# Recognition of a strand surface on a Nocardia Archease domain

The binder covers a group of β-strands on an Archease domain-containing protein from Nocardia. Valine, cysteine, glycine and alanine give this surface a low, largely nonpolar center, bordered by arginines and acidic side chains. The binder is a 71-residue minibinder that meets it with strands and loops of its own.

Target sequence: MAFQGRYLSPAPNLEPPLRPCCAHALPVPHAPPPCRNRVARNDSERVGTVAPRLPARGAHPEIAPIDVEVCAGARKFAWRTAQVALEVLDGRRPPAQLATIADAAVVAAVRTLVGARLVPGRELGAAVLTRIDVVMVDSTRAEVCGGYDRGPRHFALAAGITRGRRGWRMTVFRVR

Starting binder sequence: GLDLEFDIDISEAIVFVEAYDKRTKKLFEIIFDRKNLEVKMFFNAQGEPLSEEEKQEVLKKAREYVRKQLQ

In silico complex, binder last:
């Protein structure tokens, strides 16, 4: 039988992230609230299906050590950009500020979530980013895992980021 | 027993999984490393305490589902 009383306390099972990007850290943030089947998917993003690149059997990609400064830069960018995106989703920041660091498809997806009132858990309050981890694909591409809270509820985000001549840019952004 | 429904997004480096237990109405957000399926993040969305046994059962079933989808 479902428990009627709610105990709203910091979730157990939260673990701090390990090293950024150069280690495949095992963060275990604790998850929150009731299921809302509101998955913010836009399959039209230019990298929207960052399809897994499964190498042929026995031909695993060689994982060369990636420069620590590149990994640190990716993590710093991921934190800042996830924060900006969440603030845009909250209506606390104009979308134009996201446009300077994210692809047009990401900005469009965020505008759509806001305009259609599909931002997960929006009624629970402003998003507070609590963790970011970055998984480097190679020296120019990384995938971002993140956690954020709205009130007592814990949420996940994912993103793709790519490094070009002018620095990092966010190419995919998803929230659940 | 867990009665889980899954919704997953597969990318090059991670697998993003939402697992919903229809019996208890608990929602889990899980991110796995794509290559080795180690847990990068696990959220119990409602913040309710979760036994290590229940957590490992959720993760076991999520990994099984993901492996099937990757084949």
């Amino acid at each position: 039988m479902a428990f009627q009383g709610r105990y709203l306390s910091p979730a157990p099972n939260l673990e701090p992230p390990l090293r950024p990007c150069c280690a495949h850290a095992l963060p275990v943030p604790h998850a929150p609230p009731p299921c809302r089947n509101r998955v913010a998917r836009n399959d039209s993003e230019r990298v929207g299906t960052v399809a897994p690149r499964l190498p042929a059997r026995g031909a695993h990609p060689e994982i060369a050590p990636i420069d620590v400064e590149v990994c640190a830069g990716a993590r710093k960018f991921a934190w800042r950009t996830a924060q900006v995106a969440l603030e845009v989703l909250d209506g606390r920041r104009p979308p134009a500020q996201l446009a300077t660091i994210a692809d047009a498809a990401v900005v469009a997806a965020v505008r759509t979530l806001v305009g259609a009132r599909l931002v997960p858990g929006r009624e629970l309050g402003a998003a507070v980013l609590t963790r970011i981890d970055v998984v480097m694909v190679d020296s120019t591409r990384a995938e971002v895992c993140g956690g954020y809270d709205r009130g007592p509820r814990h949420f996940a985000l994912a993103a793709g980021i790519t490094r070009g001549r002018r620095g990092w840019r966010m190419t995919v952004f998803r929230v659940r | 027993g867990l009665d889980l429904e899954f919704d997953i997004d597969i990318s090059e480096a991670i697998v993003f999984v939402e697992a919903y237990d229809k019996r208890t109405k608990k929602l889990f957000e899980i991110i796995f490393d794509r290559k080795n399926l180690e847990v990068k993040m696990f959220f119990n969305a409602q913040g309710e305490p979760l036994s290590e046994e229940e957590k490992q059962e959720v993760l076991k079933k999520a990994r099984e589902y993901v492996r099937k989808q990757l084949q």

Every structure and every verdict on binding here comes from computation, not measurement. Each trial makes one substitution in the baseline, the best binder so far.

## The region around target Glu143 and the binder's fourth strand

Trial 1 makes Ser11Asp, and predicted affinity falls sharply. In a binder loop, Ser11 hydrogen-bonds to target Glu143. The variant has no reliable pose, but aspartate would put one carboxylate beside another, probably turning a hydrogen bond into repulsion.

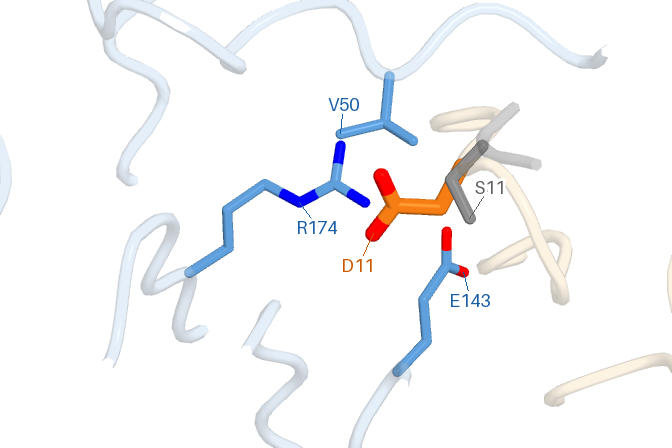
Ser11Asp is laid onto the baseline pose near target Glu143 and Arg174, with the old side chain gray, the new one orange and target residues blue. In every panel, a dashed line is a polar contact in that particular model; the description keeps to bonds found in a majority of the models.

With Asn44Glu in trial 2, predicted affinity decreases. Asn44, on the binder's fourth strand, only grazes target His154, and the variant cannot be placed with confidence. So faint a contact does not explain the loss.

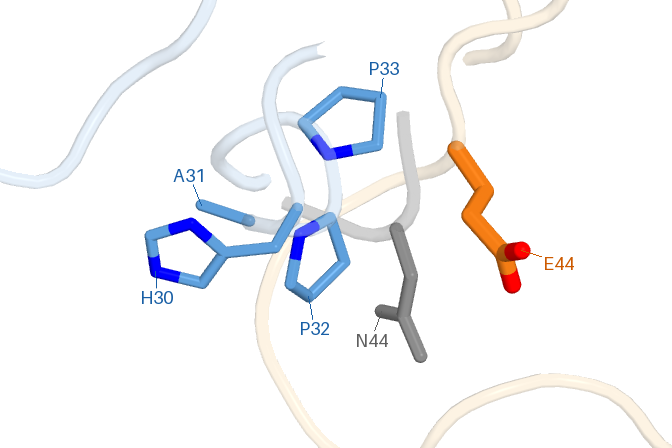
Asn44Glu is shown with target His30, Ala31, Pro32 and Pro33.

Trial 3, Ile14Arg, is computed to be strongly unfavorable. On the binder's second strand, Ile14 rests against target Val135 and Cys145 and makes a backbone hydrogen bond to Glu143. No dependable pose emerges for arginine, whose long, charged side chain is presumably costly to bury on this nonpolar patch.

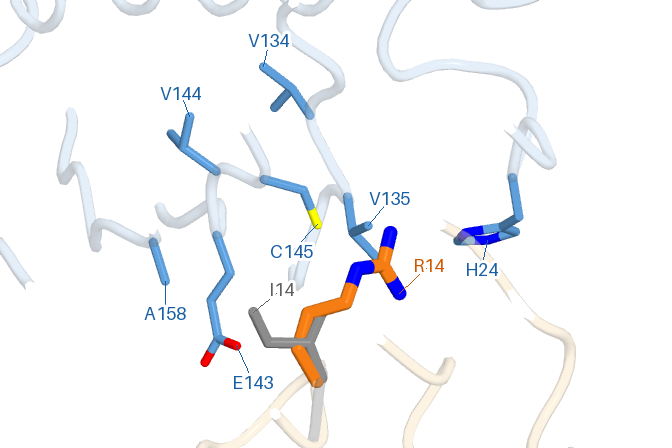
Ile14Arg is laid onto the baseline pose beside target Val135, Glu143 and Cys145.

In trial 4, Met41Glu, the modelled interface deteriorates severely. Met41 reaches from the binder's fourth strand to target Arg131, Cys145 and Gly146. Glutamate might in principle pair with the arginine, but its placement is unresolved. Losing flexible nonpolar cover for the cysteine and glycine probably matters more.

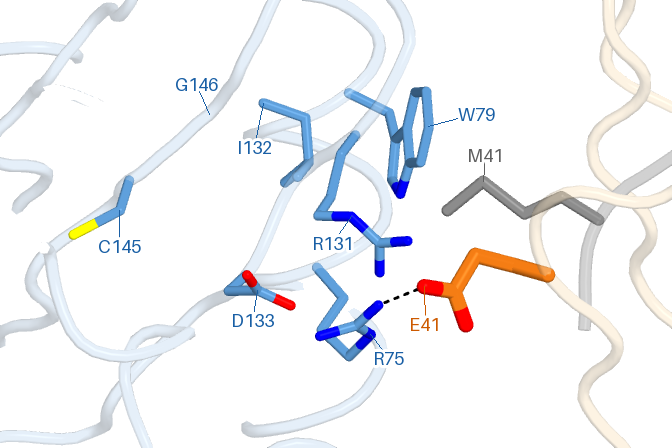
Met41Glu appears with target Arg131, Asp133, Cys145 and Gly146.

Gly47Tyr, in trial 5, is expected to hurt greatly. This binder loop glycine lies just within reach of target Ala11 and His154, and the variant finds no convincing pose. The loop may need a backbone shape accessible to glycine, or may lack room for a ring.

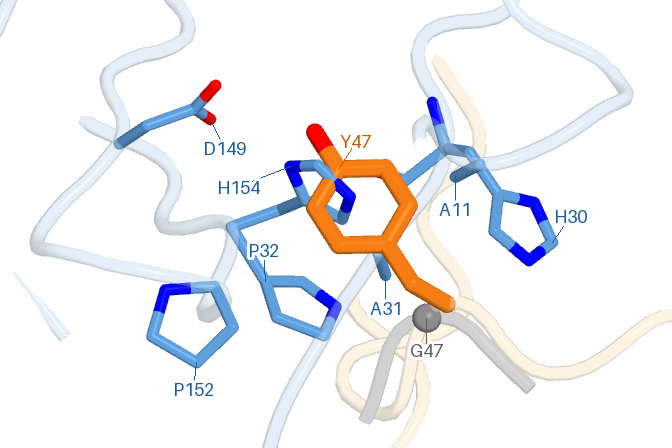
Gly47Tyr is laid onto the baseline pose near target Ala11, Pro152 and His154.

Trial 6 makes Phe42Leu, and predicted affinity is about unchanged. Neither side chain at this fourth-strand position keeps a steady hold on the target. The pose shifts, separating binder Ile14 from target Cys145 and binder Glu29 from target Ala156 and Arg176, without evident cost. The starting design remains the baseline.

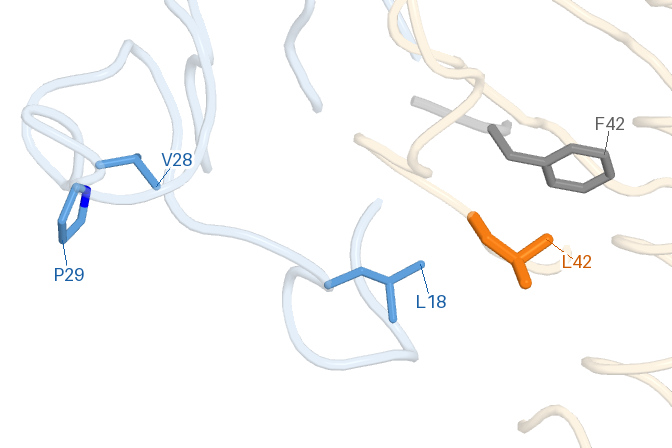
Phe42Leu is shown with target Leu18, Val28 and Pro29.

With Ile14Leu in trial 7, predicted affinity rises. Leucine keeps the contacts with target Val135 and Cys145 and the backbone hydrogen bond to Glu143, and now also lies against that glutamate. Moving the branch one carbon outward may improve the fit while keeping the nonpolar character that arginine lacks. The binder adopts a different pose, however, so the gain need not be purely local. Leu14 joins the baseline.

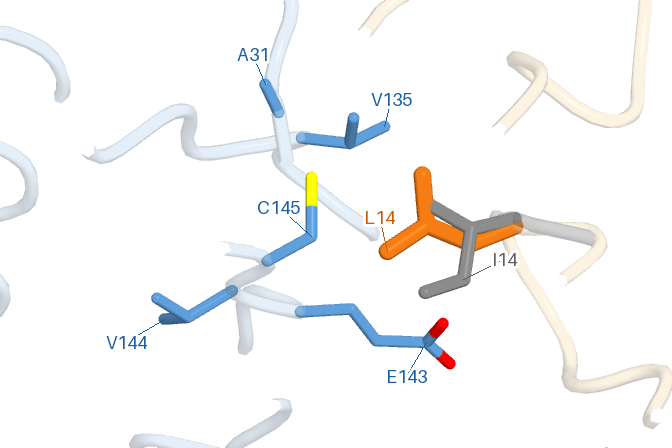
Ile14Leu is shown by target Val135, Glu143 and Cys145, with the old binder laid onto the new pose.

Trial 8 introduces Lys40Pro, and predicted affinity falls steeply. In the baseline, binder Lys40 leans against target Asp133; the variant has no trustworthy pose. Proline removes a positive charge beside that acid and lacks a backbone NH, so it may also distort the fourth strand, which carries Met41 and Phe43.

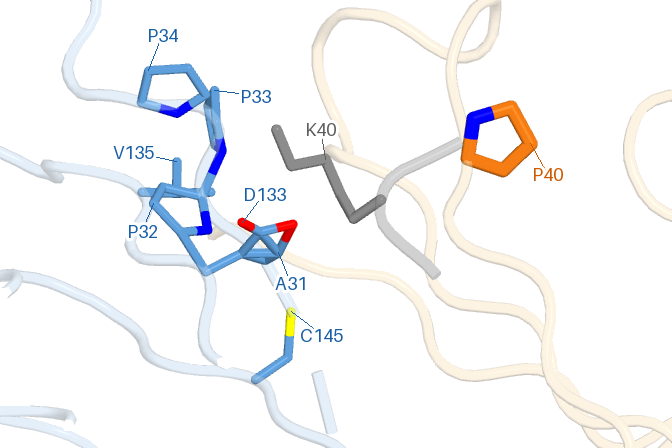
Lys40Pro is laid onto the baseline pose near target Asp133, Val135 and Cys145.

Lys35Thr, in trial 9, is computed to be unfavorable. In the binder loop before the fourth strand, lysine has no persistent target partner, whereas threonine brushes target Pro17 in a shifted pose. These contacts leave the decline unexplained, and Lys35 stays.

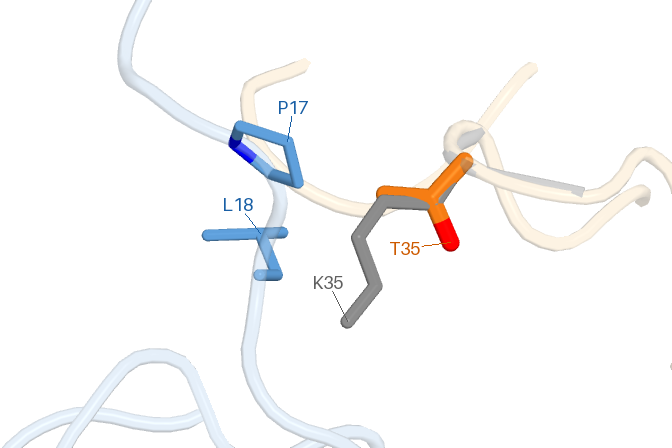
Lys35Thr is shown by target Pro17 and Leu18, with the old binder laid onto the new pose.

## The patch around target Ala156 and Ala158

In trial 10, Ile31Phe, the modelled interface improves. From the binder's third strand, isoleucine touches only target Cys145, while phenylalanine spans Cys145, Ala156 and Ala158. Such small target side chains plausibly leave room for a broad ring. Neighbors adjust as the pose shifts: binder Phe16 gives up target Cys145 and Ala158 and meets Arg176. Phe31 is carried forward with Leu14.

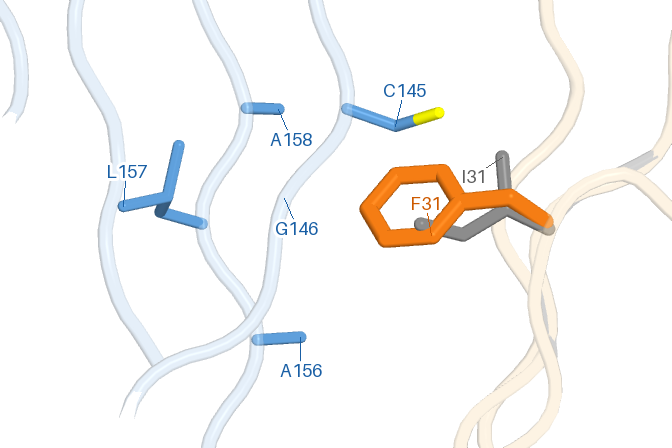
Ile31Phe is shown by target Cys145, Ala156 and Ala158, with the old binder laid onto the new pose.

Trial 11 makes Phe16Trp, and predicted affinity increases. On the binder's second strand, Phe16 contacts target Ala156 and Arg176; tryptophan keeps both and adds Leu157, Ala158 and Arg174. The larger indole seems suited to bridging the nonpolar center and its arginine border.

The pose shifts too. Binder Leu14 gains target Val144, and binder Phe43 trades target Arg131 for His154 and Phe155, while a backbone hydrogen bond from binder Ala45 to target Arg153 is among the losses. Trp16 enters the baseline.

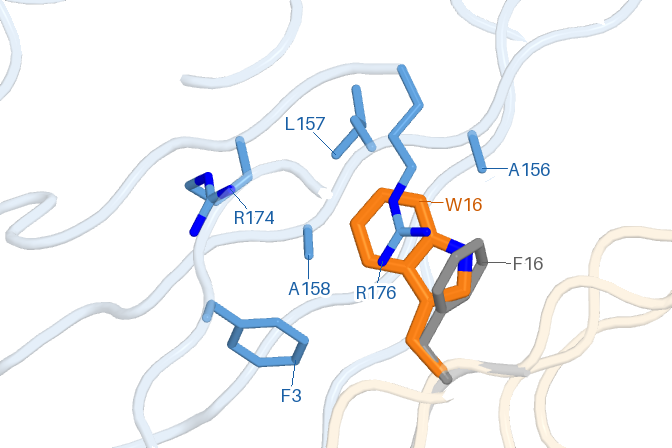
Phe16Trp is shown by target Ala156, Leu157, Ala158, Arg174 and Arg176, with the old binder laid onto the new pose.

## The binder loop beside target Arg153 and His154

Gln46Val, in trial 12, leaves predicted affinity essentially level. The binder's glutamine skims target Pro152 and His154, and after a shift in pose valine skims Pro20, Ala23 and Arg153. One set of marginal contacts apparently serves as well as another, and the baseline stands.

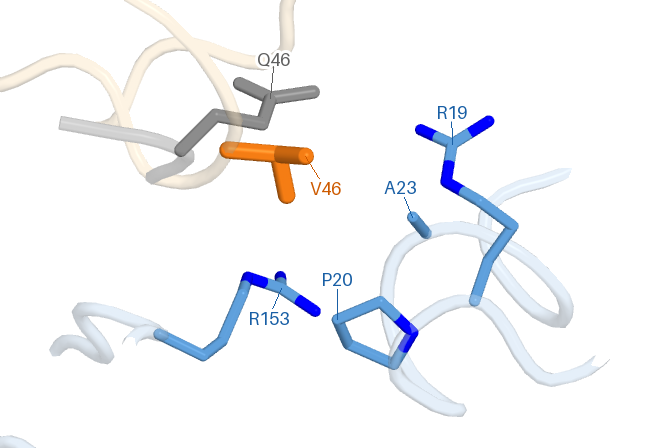
Gln46Val is shown by target Pro20, Ala23 and Arg153, with the old binder laid onto the new pose.

Trial 13, Ala45Pro, is computed to be roughly neutral. Binder Ala45 sits against target Arg153 and shares a backbone-to-backbone hydrogen bond with His154. In a shifted pose, proline loses the first contact but preserves the bond, which may explain why this loop tolerates it. Ala45 is retained.

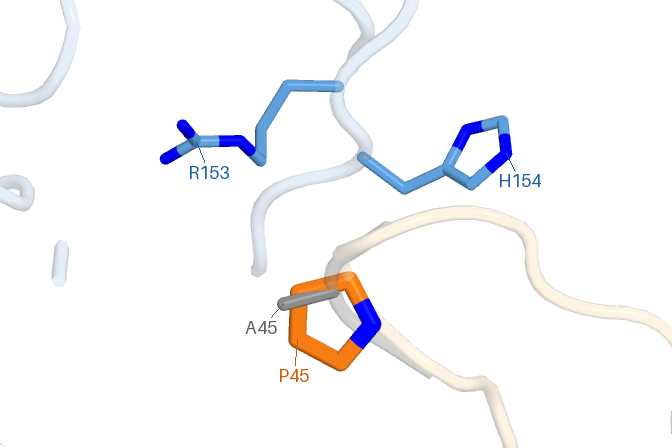
Ala45Pro appears with target Arg153 and His154.

## Flanking positions on the binder's second and third strands

With Glu29Asp in trial 14, predicted affinity hardly moves. Both acids reach target Ala156 from the binder's third strand, suggesting that the extra methylene matters little. As the pose shifts, gains and losses elsewhere appear to balance; binder Phe43, for example, exchanges target His154 and Phe155 for Gly146. The baseline keeps Glu29.

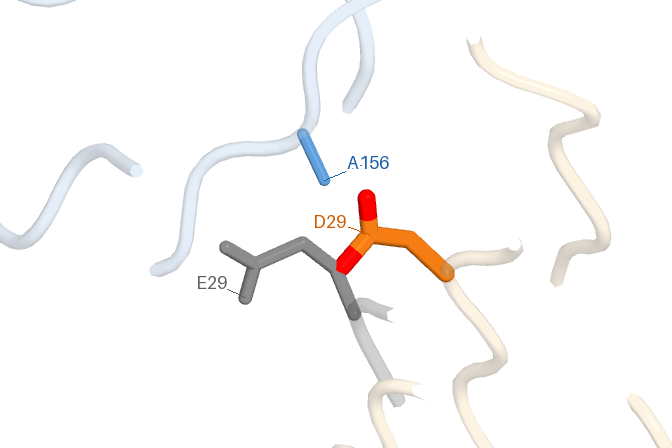
Glu29Asp is shown with target Ala156.

Trial 15 makes Tyr20Asn, and the modelled interface fares about the same. The pose shifts, but neither residue at this second-strand position engages the target consistently, which probably makes the ring dispensable for recognition. The substitution is not carried forward.

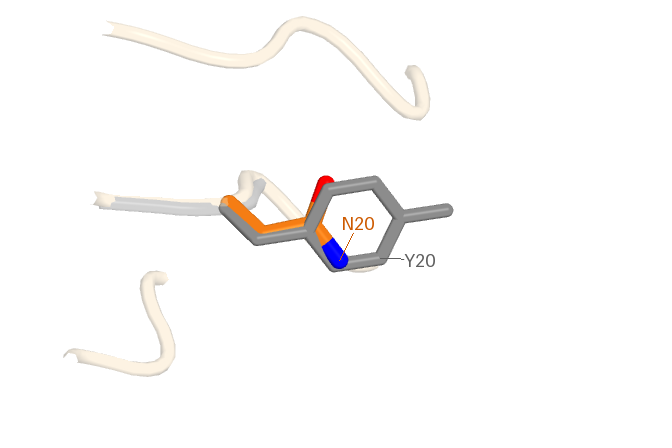
Tyr20Asn is shown with the old binder laid onto the new pose and no target residue close enough to draw.

## The interface as a whole

The best design combines Ile14Leu, Ile31Phe and Phe16Trp. Its predicted binding is far better than that of the starting design, and its interface is modelled with confidence.

Final binder sequence: GLDLEFDIDISEALVWVEAYDKRTKKLFEIFFDRKNLEVKMFFNAQGEPLSEEEKQEVLKKAREYVRKQLQ

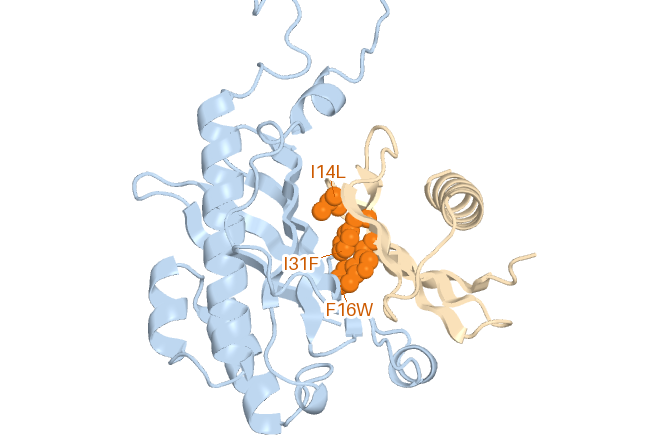
The final complex shows the target in pale blue and the binder in pale orange, with side chains that differ from the start as orange spheres.

The predictions favor a binder that covers the target's low center with substantial nonpolar side chains. Leucine at binder position 14 fits against target Val135 and Cys145, phenylalanine at 31 covers target Cys145 and the two alanines, and tryptophan at 16 extends toward target Arg174 and Arg176. Binder Met41 and Phe43 complete the cover, although Phe43 is not itself varied.

Around this core, the models favor complementary polar groups, with binder Ser11 hydrogen-bonding to target Glu143 and binder Lys40 pairing with target Asp133. Binder Asp9 and Glu18 form salt bridges with target Arg176, as does binder Glu12 with target Arg141, though no trial tests these three acids.

The predictions disfavor charge at binder positions 14 and 41, an acid at 11 or 44, proline at 40, threonine at 35 and a bulky ring in place of Gly47. They are largely indifferent to the substitutions tried at 20, 29, 42, 45 and 46. The computed gains all come from reshaping or enlarging hydrophobic side chains that already face the target's nonpolar strands.